Q: Which surface of the target, an acyl-CoA thioesterase from an Actinomycetes bacterium, does this antibody Fv cover?

Target sequence: MAFRQLHRVRYVECDMQGVMHNSQYLAVIDDAVDVWTHPVLEQCIASGWDFMVKRADIVWHGPARHADVLQLELDVRRWGTSSFEVGVEAIVLADGLRCVSATVTYVGVDLENRRAAAVPGFVRAHLS

Starting Fv: VH: EVQLVESGGGLVQPGGSLRLSCAASGYTDSFDWIHWVRQAPGKGLEWIGGIDLDDGDTIFSPKFKGRFTISADTSKNTAYLQMNSLRAEDTAVYYCAREGDGGTFDYWGQGTLVTVSS VL: DIQMTQSPSSLSASVGDRVTITCRASSSIIDNSLHWYQQKPGKAPKLLIYSASTLQSGVPSRFSGSRSGTDFTLTISSLQPEDFATYYCQQTNGDPTFGQGTKVEIK

A model of the two together, with the target as the first chain:
């Protein structure tokens, strides 16, 4: 099940040429994942469980510029016991050109001891 | 081809300690997690815990937390199971297995026998 | 933890018989995170079916898996001599847990 979010490239996210800084794409991806997972946030807190980024593999296909609207599509590509991989495709909405593709690996953690913890069933269900 | 080889099993007295090794080979960059599973003679499979070979992070079955620890040497693609204060009930074949998609165990080693007896 | 109860604990059947093994989850498994393994005496378990119904590569088509609610079923459509083994289910919705096993013996 894919999650979709739109992001308008803000002036503060760009370099002097009006091109979005490479590092800002990870921040946009993080926000999209935050929005996507927000409906289960209270259940995660109640379970003493959270997740963190472990790895991000990002490919920049072409630039985004100030005021462009990026369409991000996110889906879970692989489930582990305590990890999951989110695939991200970002395009510039107006012309459909590929901007970024990424794979971000998350690991679940037990908030009490900060060790890896199995992904709860309600998280799997929500992100599937 | 992915291969897992357990070693370090043997006879040990009650109260003793033993360290098992699980050497992974092949395309180990496709491994993130190695799991330990044991099987007492004539009994079923029992998950002990797992470790991420990339950073050494661990997950444990609540039953085994405390007496057993899991560690790794990422430079050797090897996971270890340290077992302390061994009891007769810990007599089992100990397997290591690779985590596959969906949290499956898609590759297993041959197992190593641990016998706890006076 | 979700507990998996396998039934039967053992069975005897003849070559050619249809064999059915069931695992029942103690609570709702929200997706198809249930897997089946075959273990022959003296050998490590071998993954047969993952995600309730998908055959692992190299597994004969006589094996199939299905789900109805909290009940998961492994079926061998025509038992062969090499299918004499113990079968385990494993759930991976949270901490992995195994069923207690079903021993299949040939009459």
């Amino acid at each position: 099940m894919a999650f979709r979010q739109l992001h308008r490239v803000r002036y503060v996210e760009c370099d002097m040429q009006g091109v979005m800084h490479n590092s800002q794409y990870l921040a946009v991806i993080d926000d999209a994942v935050d929005v996507w997972t927000h409906p289960v946030l209270e259940q995660c807190i109640a379970s003493g469980w959270d997740f963190m980024v472990k790895r991000a593999d990002i490919v920049w296909h072409g630039p985004a510029r100030h005021a462009d609207v990026l369409q991000l599509e996110l889906d879970v590509r692989r489930w582990g016991t305590s990890s999951f991989e989110v695939g991200v495709e970002a395009i510039v909405l107006a012309d459909g050109l590929r901007c970024v593709s990424a794979t971000v690996t998350y690991v679940g953690v037990d908030l009490e001891n900060r060790r890896a913890a199995a992904v709860p069933g309600f998280v799997r269900a929500h992100l599937s | 081809e992915v291969q897992l080889v357990e070693s370090g099993g043997g006879l040990v007295q009650p109260g003793g300690s033993l360290r098992l090794s699980c050497a992974a080979s092949g395309y180990t960059d496709s491994f993130d997690w190695i799991h330990w599973v044991r099987q007492a003679p004539g009994k079923g499979l029992e998950w002990i815990g797992g470790i991420d070979l990339d950073d050494g992070d661990t997950i444990f079955s609540p039953k085994f937390k405390g007496r057993f620890t899991i560690s790794a040497d990422t430079s050797k693609n090897t996971a270890y199971l340290q077992m302390n204060s061994l009891r007769a009930e810990d007599t089992a074949v100990y397997y290591c297995a690779r985590e596959g998609d969906g949290g499956t165990f898609d590759y297993w080693g041959q197992g190593t026998l641990v016998t706890v007896s006076s | 933890d979700i507990q998996m109860t396998q039934s039967p604990s053992s069975l005897s059947a003849s070559v050619g018989d249809r064999v059915t093994i069931t695992c029942r989850a103690s609570s709702s498994i929200i997706d198809n995170s249930l897997h089946w393994y075959q273990q022959k005496p003296g050998k490590a378990p071998k993954l047969l079916i993952y995600s309730a119904s998908t055959l692992q590569s190299g597994v004969p088509s006589r094996f199939s898996g299905s789900r109805s609610g909290t009940d998961f079923t492994l079926t061998i459509s025509s038992l062969q001599p090499e299918d004499f083994a113990t079968y385990y289910c494993q759930q991976t919705n949270g901490d992995p847990t195994f069923g207690q096993g079903t021993k299949v013996e040939i009459k």

A: It covers a strand and loop at R78 to S83, K54 on another strand, a loop from R115 to V119, and the helix carrying G121, R124 and A125. Numbering is sequential along each chain, and antibody residues are marked VH or VL. All structures and outcomes here are computed, so every statement about binding is a prediction from a modelled interface.

Q: VH E99, in CDR-H3, lies against target G80 and T81 and hydrogen-bonds to T81, including its backbone. What does E99Y do?

A: Predicted affinity falls, and the mutant cannot be placed reliably. Tyrosine is probably too bulky to reproduce the carboxylate's bonds to this loop.

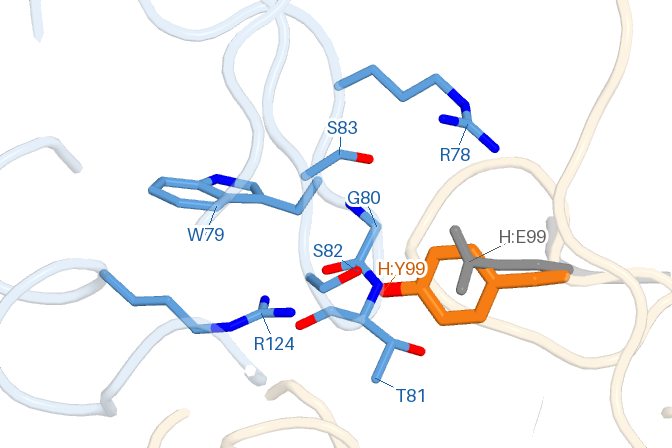
VH E99Y near target G80 and T81, with the old side chain gray, the new one orange and target residues blue. Only one of the repeated predictions is pictured each time, with dashes for its possible hydrogen bonds; only those that persist from model to model count as bonds in the text.

Q: What about VH E99T with VL D95W? The glutamate bonds to T81, while the CDR-L3 aspartate only grazes target A118.

A: The modelled interface deteriorates sharply, leaving no dependable pose. Threonine may be too short to reach T81, or tryptophan too large beside A118; the pair does not separate these possibilities.

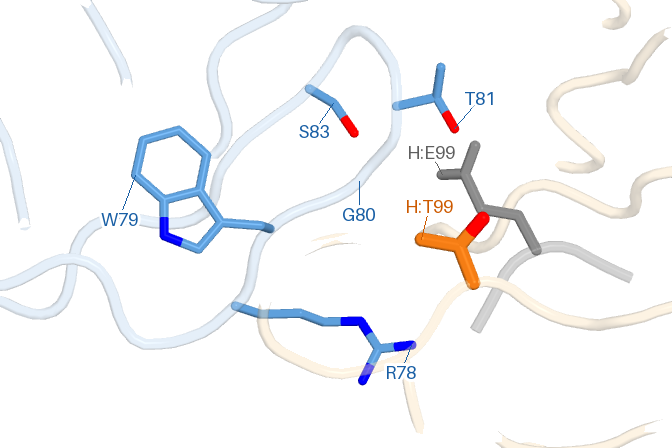
VH E99T beside target G80 and T81.

Q: Suppose VL D95, with its light touch on A118, changes alone, as D95P?

A: Predicted affinity rises, and this becomes the working design. Proline rests against A118, although VH W33 loses its packing on target A116. A compact, nonpolar ring plausibly suits an alanine neighbour better than a charge does, and it may also stiffen the loop.

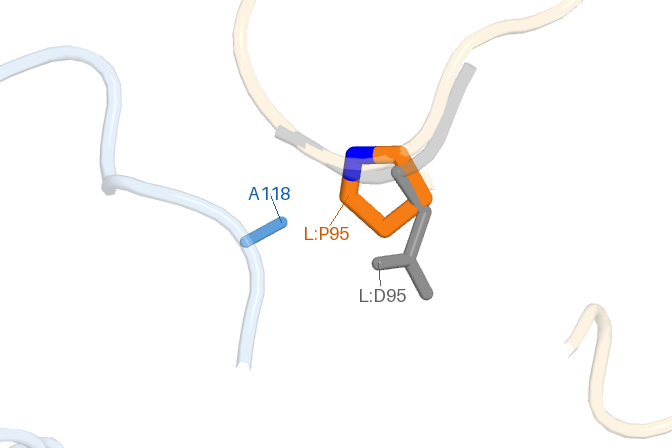
VL D95P next to target A118.

Q: VH I59, in CDR-H2, sits against target A117 and A118. How does I59V compare with the working design?

A: Predicted affinity falls a long way, and the binding position becomes uncertain. Valine is only one carbon smaller, but alanines offer little side chain to meet it, so isoleucine's reach may matter.

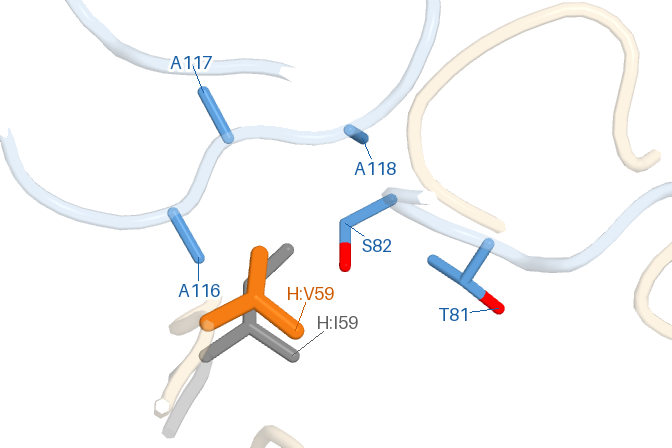
VH I59V alongside target A116, A117 and A118.

Q: In the same CDR, VH D57 now just brushes target K54 and V107. What happens with D57F?

A: The modelled interface deteriorates badly, with no trustworthy placement. Such faint contacts explain little, though losing a negative charge near K54 and adding a large ring could both be costly.

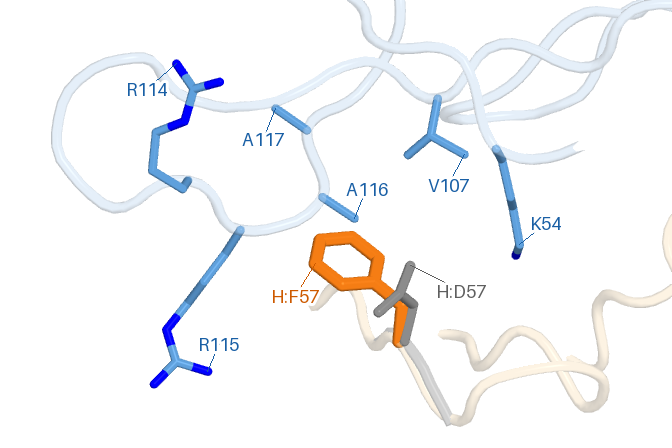
VH D57F near target K54, V107 and R114 to A117.

Q: VH F31, in CDR-H1, lies across target R78, W79, G80, S83 and E85, and VH I59 covers A117 and A118. How does F31W/I59R fare?

A: There is a steep fall in predicted affinity, and the pose is unresolved. Tryptophan could overfill the space that phenylalanine occupies, and arginine brings charge to a nonpolar patch. Either or both could be responsible.

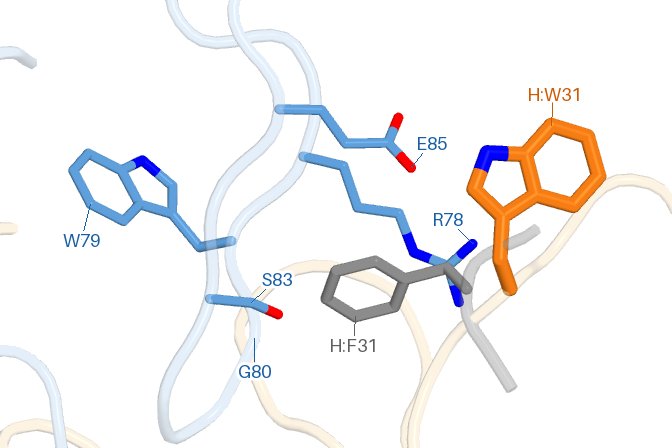
VH F31W by target R78 to G80, S83 and E85.

Q: VH W33 makes only glancing contact with target S82, S83 and A116. What comes of W33F?

A: Predicted affinity falls, and no clear pose emerges. The contacts do not account for it, though the larger ring may support the antibody's own loops.

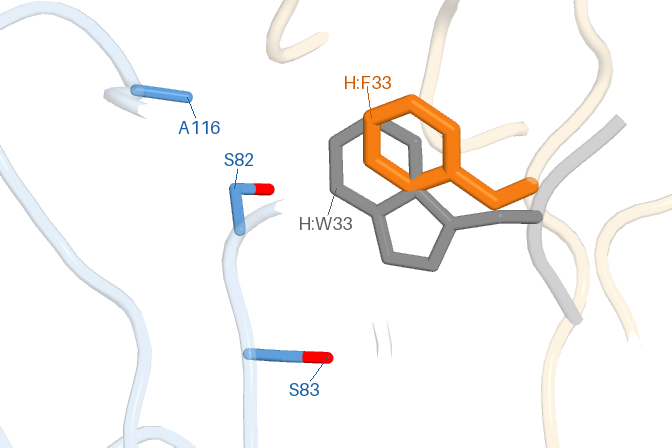
VH W33F near target S82, S83 and A116.

Q: Over in CDR-L1, VL D31 skims target R124. And D31R?

A: The modelled interface deteriorates severely, and the mutant's position is in doubt. Reversing the charge beside an arginine probably replaces attraction with repulsion, which can matter even with little direct contact.

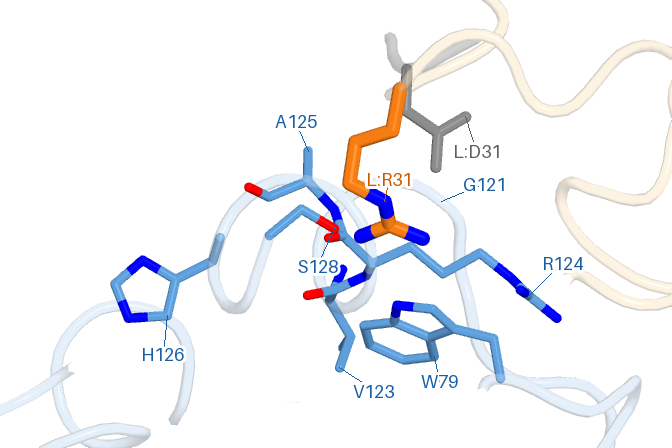
VL D31R near target G121, R124 and A125.

Q: The backbone of VL T92 hydrogen-bonds to target R124, while VL N93 lies against G121 and bonds to its backbone. What does T92Y/N93L give?

A: Predicted affinity falls heavily, with no credible pose. Leucine's side chain cannot make hydrogen bonds, and tyrosine may crowd CDR-L3 away from the helix, but neither change is tested alone.

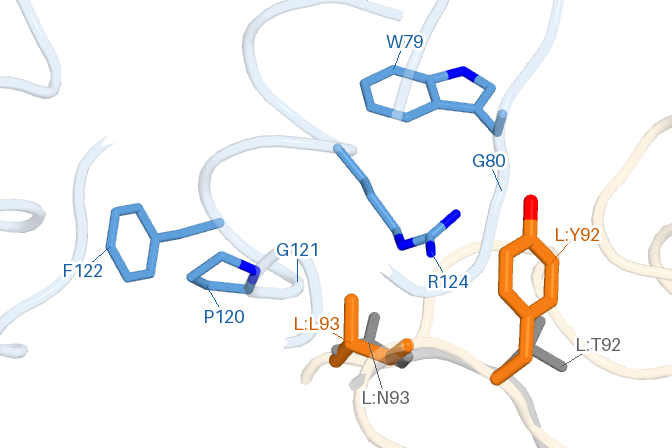
VL T92Y/N93L facing target G121 and R124.

Q: VH D55 forms a salt bridge with target K54. How does D55M turn out?

A: The modelled interface deteriorates greatly, and the Fv finds no convincing position. Neutral methionine cannot pair with the lysine's charge, which is the likeliest cause.

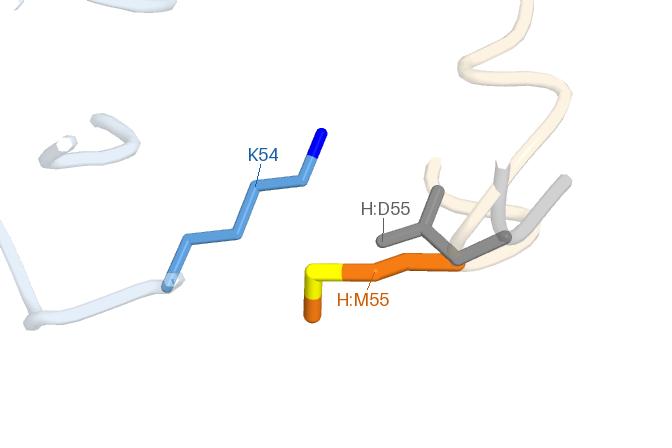
VH D55M beside target K54.

Q: VL I30 rests on target F122 and A125. What is the effect of I30N?

A: Predicted affinity rises substantially, so I30N joins D95P in the working design. Asparagine keeps the contact with A125, though not F122. Elsewhere, the VL N32 backbone gains a hydrogen bond to R124, VH D54 bridges to K54, and VH D57 settles against A116. A polar residue may suit this edge of the helix better and let the whole Fv reseat, though its own contact does not explain the size of the gain.

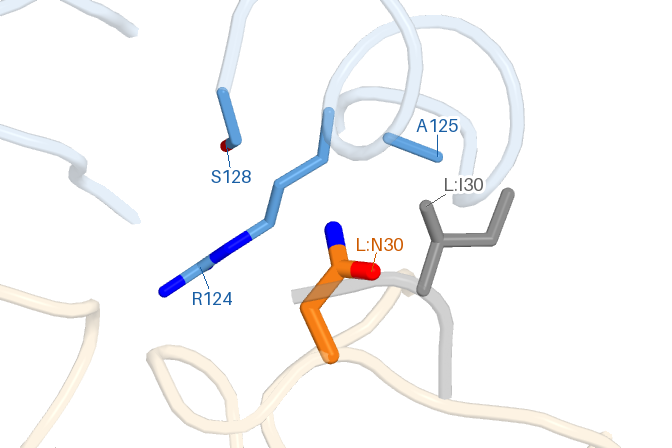
VL I30N near target R124, A125 and S128.

Q: VH E99 still touches G80 and bonds to T81, and VL T92 now bonds to R124 through both backbone and side chain. What about VH E99H with VL T92W?

A: Predicted affinity falls far below that of the working design, and the pose cannot be trusted. Both changes put rings in place of hydrogen-bonding side chains, so the blame cannot be divided. The result does agree with the earlier mutants at these positions.

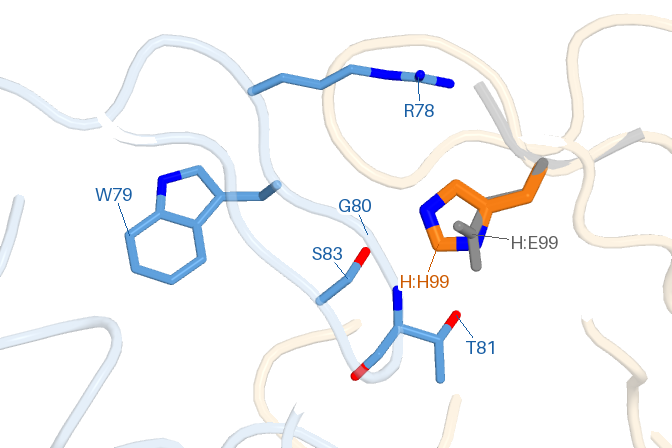
VH E99H by target G80 and T81.

Q: VH H35 is only just in contact with target T81. What follows from H35L?

A: The modelled interface deteriorates, and leucine makes no lasting contact with the target. VH D32 gains a salt bridge to R78, VH D57 takes over from VH D54 in pairing with K54, and VH I59 replaces D57 against A116. Histidine may help shape the polar site around T81, a role these rearrangements apparently cannot make up for.

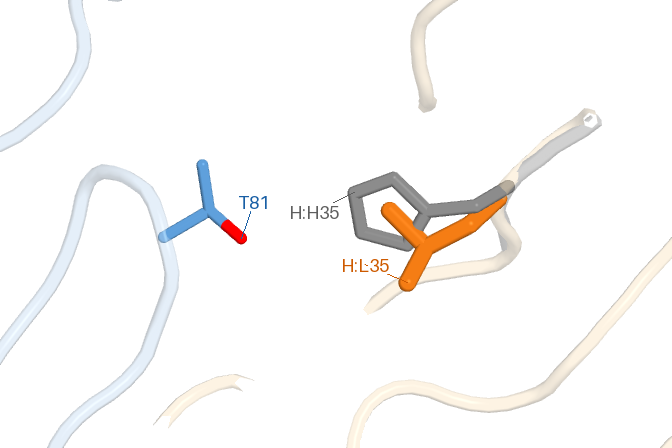
VH H35L next to target T81.

Q: VH D54 has a salt bridge to target K54, and VL N93 lies against G121. How does VH D54E with VL N93D compare?

A: The modelled interface improves, and both changes enter the working design. VH E54 has no consistent target contact, while VL D93 stays against G121. VH H35 now packs against T81 and VL N30 bonds to the G121 backbone, although VH D57 leaves A116. Aspartate keeps asparagine's shape and might benefit from nearby R124, but it shows no salt bridge, and neither change can be credited alone.

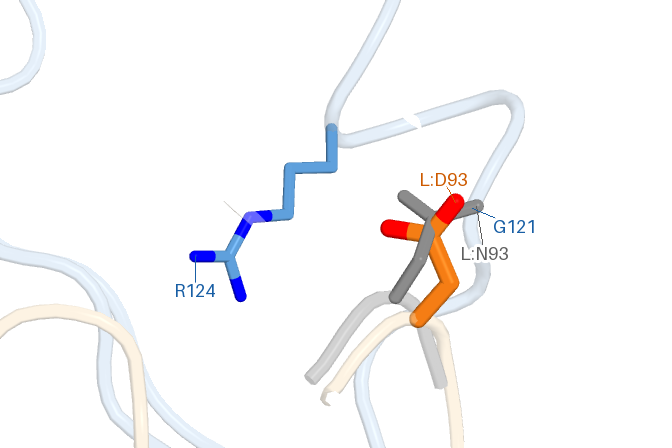
VL N93D near target G121 and R124.

Q: Which design comes out best overall?

A: The one carrying VH D54E and VL I30N/N93D/D95P. Its predicted affinity is far above the starting design's, and its modelled pose is confident.

Final Fv: VH: EVQLVESGGGLVQPGGSLRLSCAASGYTDSFDWIHWVRQAPGKGLEWIGGIDLEDGDTIFSPKFKGRFTISADTSKNTAYLQMNSLRAEDTAVYYCAREGDGGTFDYWGQGTLVTVSS VL: DIQMTQSPSSLSASVGDRVTITCRASSSINDNSLHWYQQKPGKAPKLLIYSASTLQSGVPSRFSGSRSGTDFTLTISSLQPEDFATYYCQQTDGPPTFGQGTKVEIK

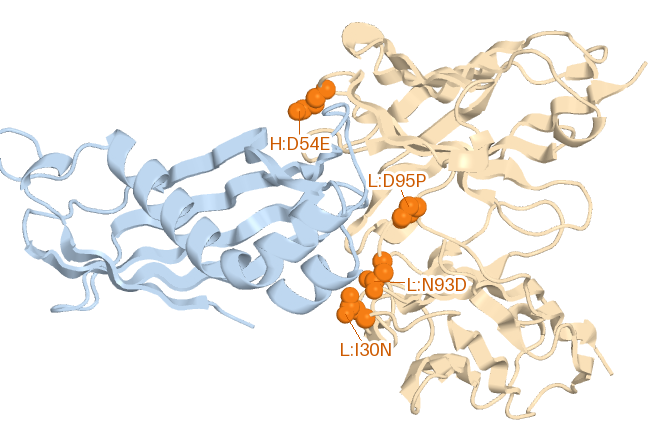
The whole final complex, with the target pale blue, the Fv pale orange and the side chains that differ from the start as orange spheres.

Q: What does this target want from a binder?

A: The predictions favor hydrogen bonds along target R78 to T81. Glutamate at VH 99 holds T81, with VH H35 alongside, while VH D101, G102 and G103 bond to the W79 backbone. Target K54 calls for acidic partners, supplied by VH D52 and D55. The A117 and A118 patch suits closely fitted nonpolar side chains, isoleucine at VH 59 and proline at VL 95, with VL G94 bonding backbone to backbone with V119.

At the helix, the predictions favor small polar residues: asparagine at VL 30, aspartate at VL 93, and VL N32, S33 and T92 bonding to R124. They argue against positive charge near R124, removing the acids at VH 55 and 57, trimming VH I59, and introducing bulky rings at close contacts, though several of those rings appear only in paired changes. Light contact is no sign that a position is free to change, since replacing VH W33, H35 or D57, or VL D31, lowers predicted affinity.